The target was a polymerase nucleotidyl transferase domain-containing protein from Cytophagales.

Target sequence, possibly a single domain: MEATINPAIEPIVREFKTALQAMYGDRLREVILYGSYARGDYDDESDIDLMVVLSDEKVNTIGEVWKMGDLTTGLLFDYGKVISVLPVAASRFTTSYMPVYQNARREGIML

Starting antibody Fv, numbered sequentially along each chain: VH: QVQLVQSGAEVKKPGSSVKVSCKASGGNFKFSAFNWVRQAPGQGLEWMGGIFPFNGDANYAQKFQGRVTITADKSTSTAYMELSSLRSEDTAVYYCARIEYSSSSSYSYSEVWGQGTTVTVSS VL: QSVLTQPPSASGTPGQRVTISCSGSSSKIGSSSINWYQQLPGTAPKLLIYDNNKRASGVPDRFSGSKSGTSASLAISGLQSEDEADYYCAASLGTFYSYVFGGGIKLTVL

The two are predicted to dock like this:
């Protein structure tokens, strides 16, 4: 069953992915919508939860979030939606038992 | 539909500067990547630098660090490359290239090159 | 200045399969996406292959790219006289606005 992206956020998440493609090139493996917008139980104040899967062997999460800050701030100004980003190495995404990664693998929507 | 039009040929003296423009039409300028590549007569392609117009982040080849400045003007959809302290070995054709993934649901890779700008440095 | 090495020339006859190589350090080739470009005399380069093996829009499927270890390859099957051009590999250095080019190879079609 293919989940559909809420039309109200679809332009936001696609612009986010487009910008990340330029910023990360082919290091960008996946951008995954997870959380309430993926499950369908969002409200008007819900964050857009995006997991950013990178090909890097190790990912400095704080550093990558900081690098994306101008983009998430700009989209907040343009669309009024908060984007919460979680950068992760592809190897960790596929193997980790942490609930956030299990939930993203189970219920996330690949962009 | 996506096009890049570069400024015209220039003849320059050693020690001067040149600023080449690259006007983009179509696509989403601010989320595109722009690269500057030169080619001296009879030589290969040489990457000089590139820019992400959204935030002005720019990267430069080490060879040109300190002499090249790459900028973008979102209001006019124009990228610029300025090369200072010109020498005769800077005689080349200067290309801009635009890379963009489409933001539509039929996401696709696009790369378009400008026609090139000949810069001749002679005394 | 270039960390990517290409032979200076290659040749083939119409109908043949020709392979053009691009080599560098394992860190440059192994971890980078490789693009391939065709340049006809007096024209801007044209993208053939991006992200190692993906064909750009409008590029015939007789052009294919591959990458293994420290080497990347562009293969041209069913060689045609109009394929006579210079060919460049380029490596993405972590963004779409950071690259390095190989020295280029002149392909002659006999």
């Amino acid at each position: 069953m293919e989940a559909t992206i809420n039309p109200a956020i679809e332009p936001i998440v696609r612009e986010f992915k487009t910008a990340l493609q330029a910023m990360y090139g082919d290091r960008l493996r996946e951008v995954i919508l997870y959380g309430s917008y993926a499950r369908g139980d969002y409200d008007d104040e819900s964050d857009i939860d995006l997991m950013v899967v990178l090909s890097d062997e190790k990912v400095n999460t704080i550093g990558e979030v900081w690098k994306m800050g101008d983009l998430t701030t700009g989209l907040l100004f343009d669309y009024g939606k908060v984007i919460s980003v979680l950068p992760v190495a592809a190897s960790r995404f596929t193997t980790s038992y942490m609930p956030v990664y299990q939930n993203a693998r189970r219920e996330g929507i690949m962009l | 539909q996506v096009q890049l039009v570069q400024s015209g040929a220039e003849v320059k003296k050693p020690g001067s500067s040149v600023k080449v423009s690259c006007k983009a039409s179509g696509g989403n300028f601010k989320f595109s990547a722009f690269n500057w590549v030169r080619q001296a007569p009879g030589q290969g392609l040489e990457w000089m630098g590139g820019i992400f117009p959204f935030n002005g982040d720019a990267n430069y080849a080490q060879k040109f660090q300190g002499r090249v400045t790459i900028t973008a003007d979102k209001s006019t959809s124009t990228a610029y490359m300025e090369l200072s302290s010109l020498r005769s070995e800077d005689t080349a054709v200067y290309y801009c290239a635009r890379i963009e993934y489409s933001s539509s649901s039929s996401y696709s890779y696009s790369e378009v090159w400008g026609q090139g700008t000949t810069v001749t440095v002679s005394s | 200045q270039s960390v990517l090495t290409q032979p200076p020339s290659a040749s083939g006859t119409p109908g043949q399969r020709v392979t053009i190589s691009c080599s560098g350090s394992s860190s440059k080739i192994g971890s980078s996406s490789i693009n391939w470009y065709q340049q006809l005399p007096g024209t801007a380069p044209k993208l053939l292959i991006y992200d190692n093996n993906k064909r750009a829009s409008g590029v015939p499927d007789r052009f294919s790219g591959s990458k293994s270890g420290t080497s990347a390859s562009l293969a041209i099957s069913g060689l045609q006289s109009e394929d006579e051009a210079d060919y460049y590999c380029a490596a993405s250095l972590g963004t779409f606005y950071s690259y390095v080019f190989g020295g280029g190879i002149k392909l002659t079609v006999l």

All structures and binding outcomes here were computed, and none was measured in an experiment.

## Light-chain F96P

Light-chain F96P was predicted to impair binding. In CDR-L3, F96 had rested against target Q21, A22 and G25, where a helix gives way to a loop, and shared a backbone hydrogen bond with A22. The mutant could not be placed reliably on the target. Proline restricts the backbone and lacks an amide hydrogen, so it may have upset that arrangement. The starting design remained the parent sequence.

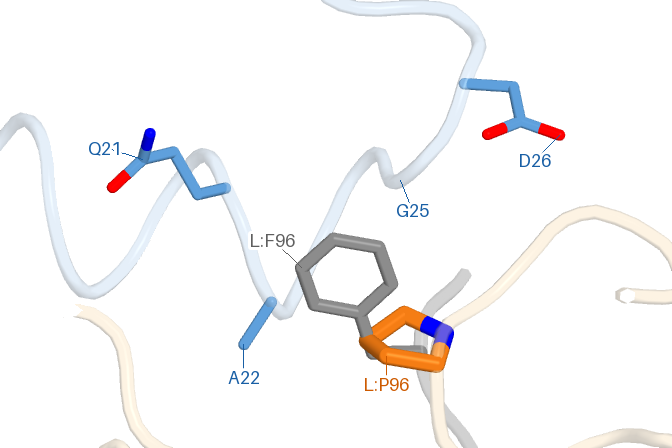
Light-chain F96P beside target Q21, A22, G25 and D26, with the old side chain gray, the new one orange and target residues blue. Each close-up shows one of several predicted models, with close polar atoms joined by dashes; only those that persist from model to model count as bonds in the text.

## Heavy-chain A33Y

Computed binding went down with heavy-chain A33Y. This CDR-H1 alanine had only grazed target A22, and with tyrosine there the modelled complex became uncertain. A large ring probably had too little room so near the target helix. Alanine was kept.

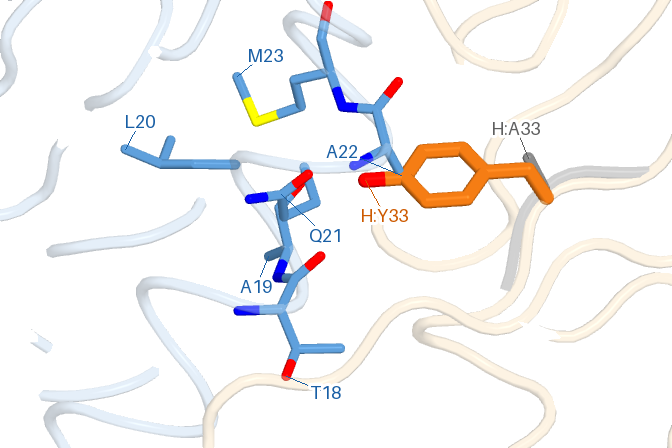
Heavy-chain A33Y, laid onto the parent's pose, with target residues T18 through M23.

## Heavy-chain F31Y

Heavy-chain F31Y came out ahead in the prediction. The CDR-H1 phenylalanine had lain against the helical target residues E15, A19 and L71. Tyrosine preserved those contacts and added a hydrogen bond to E15. The site seemed to suit a ring that covered nonpolar surface while offering a hydroxyl to the nearby carboxylate. This mutant became the parent sequence.

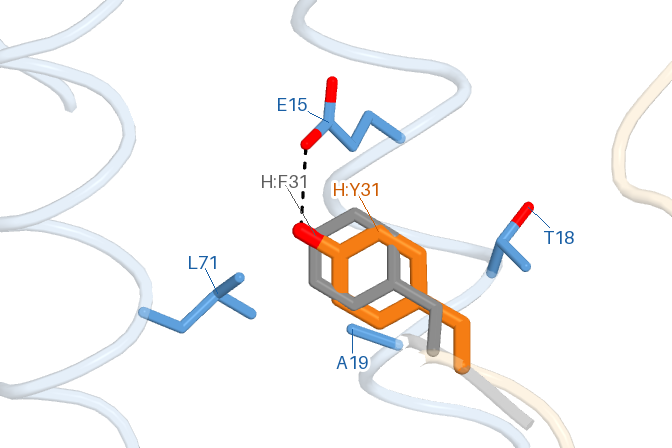
Heavy-chain F31Y with target E15, T18, A19 and L71.

## Light-chain S33Y

Light-chain S33Y was predicted to impair binding severely. In CDR-L1, S33 had sat against the target loop residue D26, joined to it by a backbone hydrogen bond. No dependable binding geometry emerged for the mutant, so the cause could only be inferred: tyrosine may have been too bulky for that close approach. The mutation was dropped.

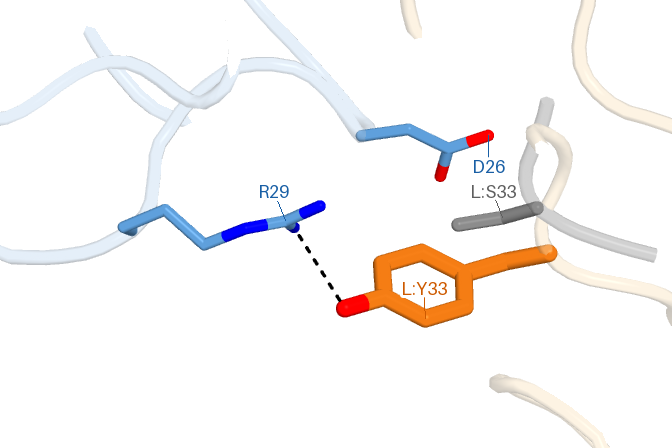
Light-chain S33Y near target D26 and R29.

## Heavy-chain Y31H

With heavy-chain Y31H, computed binding fell sharply. Tyrosine had hydrogen-bonded to target E15 while also covering A19 and L71, whereas the histidine mutant had no trustworthy placement. Histidine can form hydrogen bonds, but it is smaller and more polar than either tyrosine or phenylalanine. The three variants suggested that a large, mostly nonpolar ring was the main requirement, with the hydroxyl an added benefit. Tyrosine stayed.

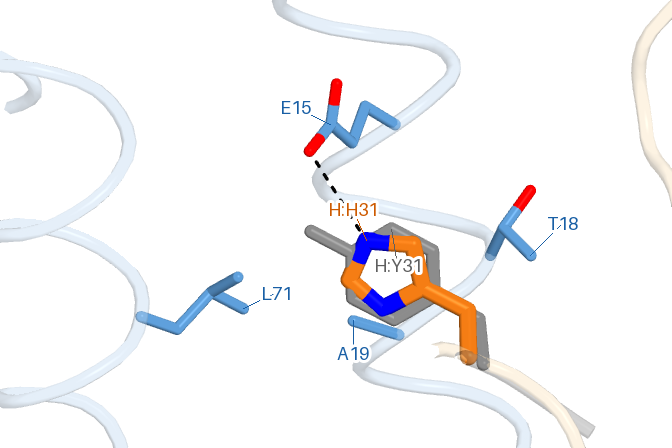
Heavy-chain Y31H with target E15, T18, A19 and L71.

## Light-chain S33N

Light-chain S33N came out behind the parent sequence in the prediction. Like serine, asparagine touched target D26 and kept the backbone hydrogen bond, so the contacts did not explain the loss. Together with the larger setback for tyrosine, the result was consistent with a preference for a small side chain. Serine was retained.

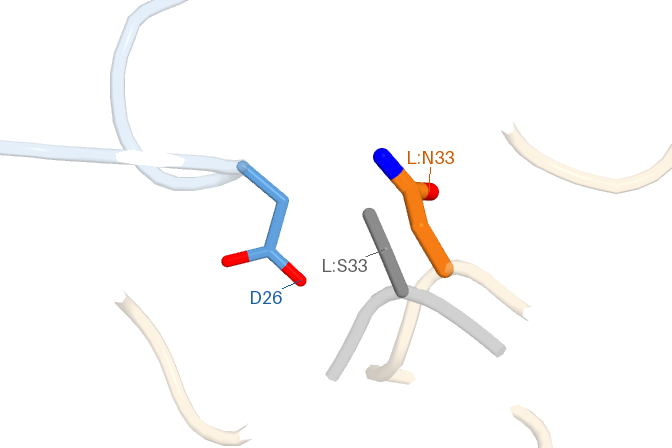
Light-chain S33N next to target D26.

## Heavy-chain S103Q

Heavy-chain S103Q left computed binding essentially unchanged. Serine at this CDR-H3 position had contacted target K17, and glutamine met the neighboring T18 instead. Trading one contact along the helix for another apparently brought no net benefit, and the mutation was not carried forward.

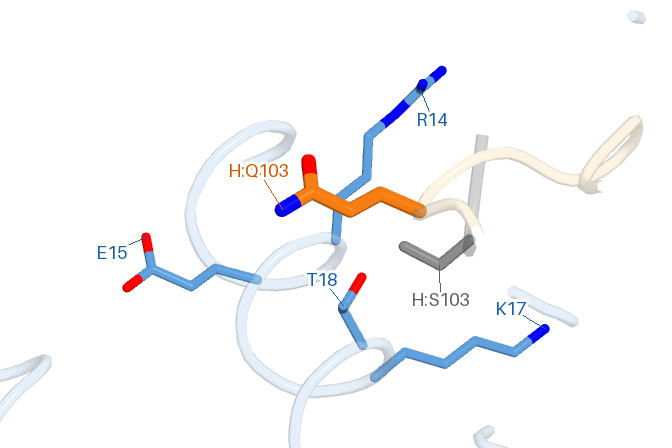
Heavy-chain S103Q with target R14, E15, K17 and T18.

## Light-chain F96L

Light-chain F96L was predicted to improve binding by a wide margin. Leucine met the same target residues as phenylalanine, Q21, A22 and G25, and preserved the backbone-to-backbone hydrogen bond with A22. The new contacts appeared elsewhere, in CDR-H3: heavy-chain S102 gained a backbone hydrogen bond to target T18, and heavy-chain Y107 settled against target R14.

Leucine is still hydrophobic but less bulky than phenylalanine, which may have let the antibody seat itself differently and brought CDR-H3 against the helix. The parent sequence now carried heavy-chain F31Y + light-chain F96L.

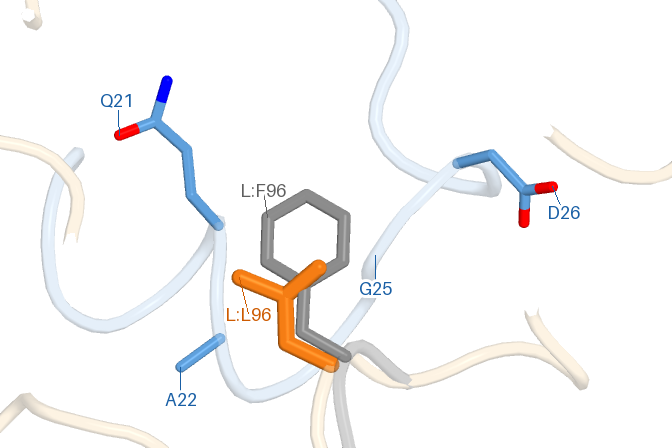
Light-chain F96L with target Q21, A22, G25 and D26.

## Heavy-chain Y107G

Computed binding dropped with heavy-chain Y107G. The tyrosine had lain against target R14, K17 and L111 and hydrogen-bonded to R14. Glycine made no lasting contact, and the backbone hydrogen bond between heavy-chain S102 and target T18 also disappeared. An aromatic ring suits the long side chains of arginine and lysine, so removing it probably cost useful surface, and glycine may have loosened the loop as well. The parent sequence stood.

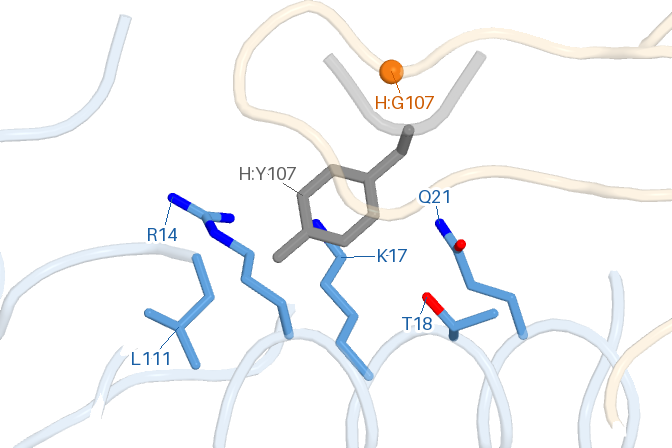
Heavy-chain Y107G with target R14, K17, T18, Q21 and L111.

## Light-chain L96V

Light-chain L96V came out far behind in the prediction. Valine still touched target A22, but lost leucine's contacts with Q21 and G25 and the backbone hydrogen bond to A22. On the heavy chain, S102 lost its bond to target T18, while S103 and Y107 no longer pressed against target R14.

Valine is shorter and branches next to the backbone, so it probably could not span the site. Leucine, which was kept, had outperformed both a larger and a smaller hydrophobic residue, pointing to shape as the deciding feature.

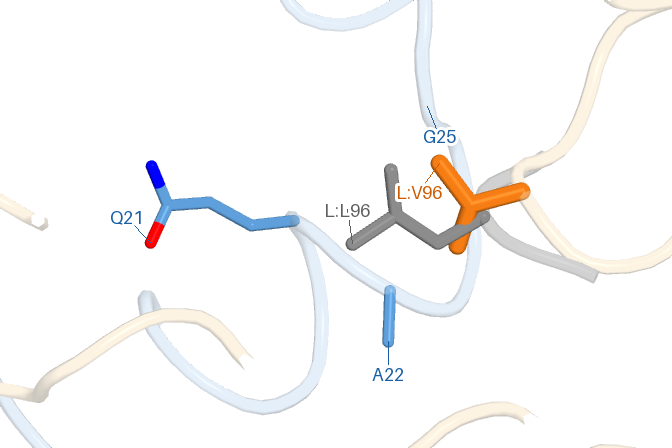
Light-chain L96V with target Q21, A22 and G25.

## Heavy-chain S103D

Heavy-chain S103D was about level with the parent sequence in the prediction. In this parent, serine touched target R14 and hydrogen-bonded to T18. Aspartate kept only the R14 contact, and heavy-chain S102 lost its backbone bond to T18. Attraction to the arginine may have offset those losses, although no salt bridge was seen. Serine remained.

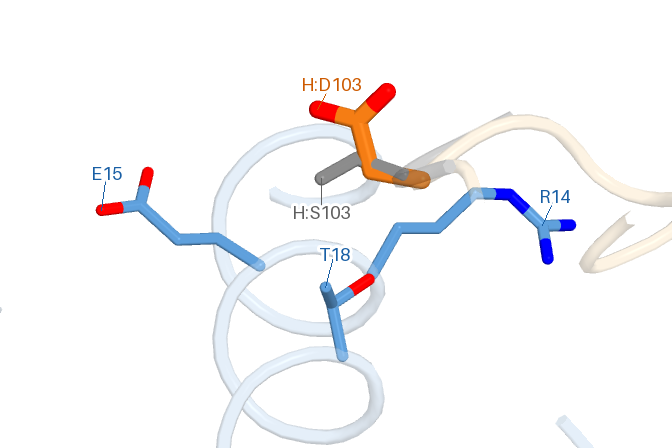
Heavy-chain S103D near target R14, E15 and T18.

## Light-chain S31R

Light-chain S31R made no appreciable difference to computed binding. The CDR-L1 serine had only brushed target D26, and arginine did no more. A positive charge near an aspartate can help, but this position seemed too peripheral for the two to pair. The mutation was set aside.

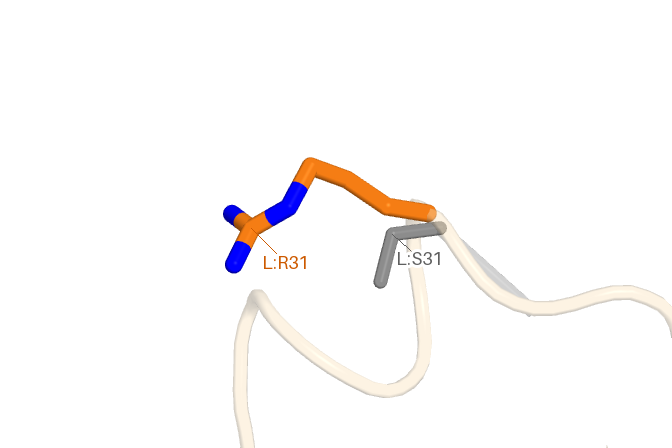
Light-chain S31R, with no target residue close enough to be drawn.

## Heavy-chain S105G

Predicted binding held steady with heavy-chain S105G. Serine in this part of CDR-H3 had made marginal contact with target R14, whereas glycine formed a backbone hydrogen bond to it. Meanwhile, heavy-chain S102 lost its backbone bond to target T18. The gain and loss may have cancelled, and the parent sequence was unchanged.

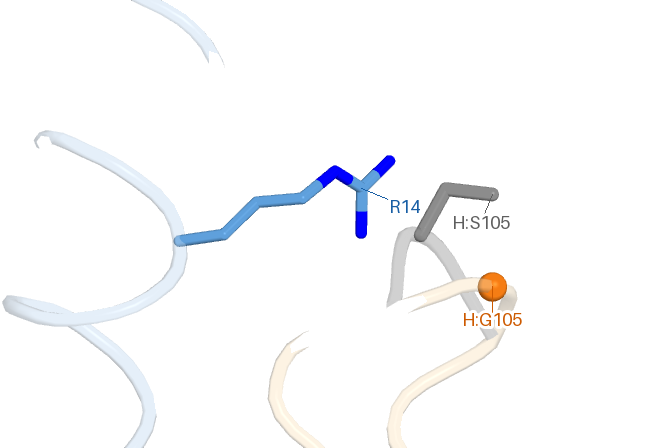
Heavy-chain S105G beside target R14.

## Heavy-chain Y101W

Computed binding went down steeply with heavy-chain Y101W. Both rings leaned on target Q21 from CDR-H3, but the mutant lost the backbone bond from heavy-chain S102 to target T18 and the contact between light-chain T95 and target M23. The larger indole may have shifted both chains on the helix while keeping its own contact. Tyrosine was retained.

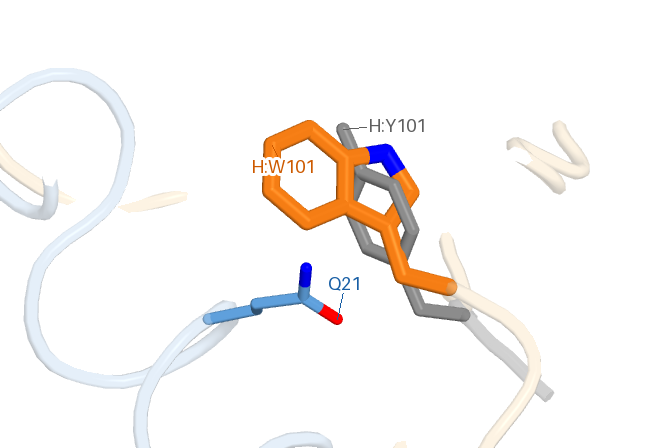
Heavy-chain Y101W beside target Q21.

## Light-chain T95N

Light-chain T95N was predicted to improve binding. Threonine and asparagine both rested against target M23, so the local contact did not account for the gain. Elsewhere, heavy-chain Y107 picked up a contact with target Q21. Replacing a beta-branched residue may have adjusted CDR-L3 and, through it, the fit of CDR-H3. The mutation was carried forward.

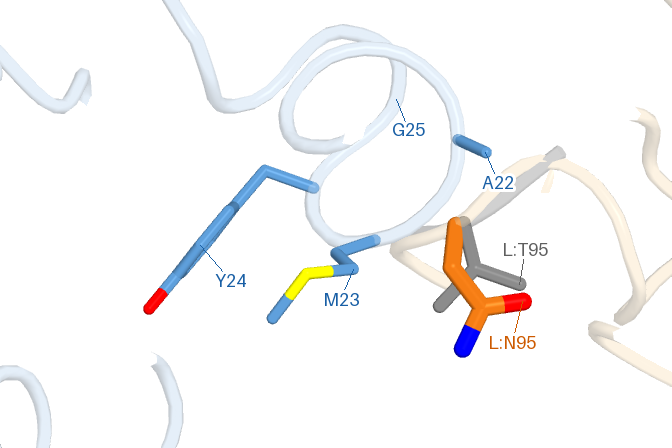
Light-chain T95N with target A22, M23, Y24 and G25.

## Final sequence and target preferences

The best design combined heavy-chain F31Y + light-chain T95N + light-chain F96L. It came out far ahead of the start in predicted binding, and its interface was modelled with confidence.

Final sequence: VH: QVQLVQSGAEVKKPGSSVKVSCKASGGNFKYSAFNWVRQAPGQGLEWMGGIFPFNGDANYAQKFQGRVTITADKSTSTAYMELSSLRSEDTAVYYCARIEYSSSSSYSYSEVWGQGTTVTVSS VL: QSVLTQPPSASGTPGQRVTISCSGSSSKIGSSSINWYQQLPGTAPKLLIYDNNKRASGVPDRFSGSKSGTSASLAISGLQSEDEADYYCAASLGNLYSYVFGGGIKLTVL

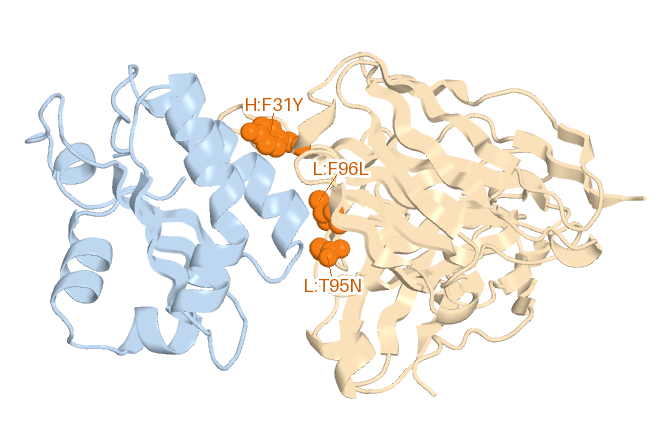
The whole final complex, with the target pale blue, the binder pale orange and the side chains that differ from the start as orange spheres.

The predictions favored a binder that covered the target helix from R14 to M23 and the loop just beyond it. On the heavy chain, aromatic residues did much of this. Position 31 did best as tyrosine, covering target A19 and L71 and hydrogen-bonding to E15. Tyrosine was also preferred at heavy-chain 101, against target Q21, and at 107, across target R14, K17, Q21 and L111. Heavy-chain S102 and S103 supplied hydrogen bonds to target T18. Heavy-chain F52 met target A19, A22 and M23, and F54 met target D70 and L71, though neither phenylalanine was varied.

On the light chain, the predictions favored leucine at 96 against target Q21, A22 and G25, asparagine at 95 beside target M23, and a small serine at 33 next to target D26.

They disfavored added bulk at position 33 of either chain, histidine at heavy-chain 31, tryptophan at heavy-chain 101, glycine at heavy-chain 107, and proline or valine at light-chain 96. The mutations tried at heavy-chain 103 and 105 and light-chain 31 were tolerated, but offered no predicted gain, even when they added a charge opposite to that of a nearby target residue.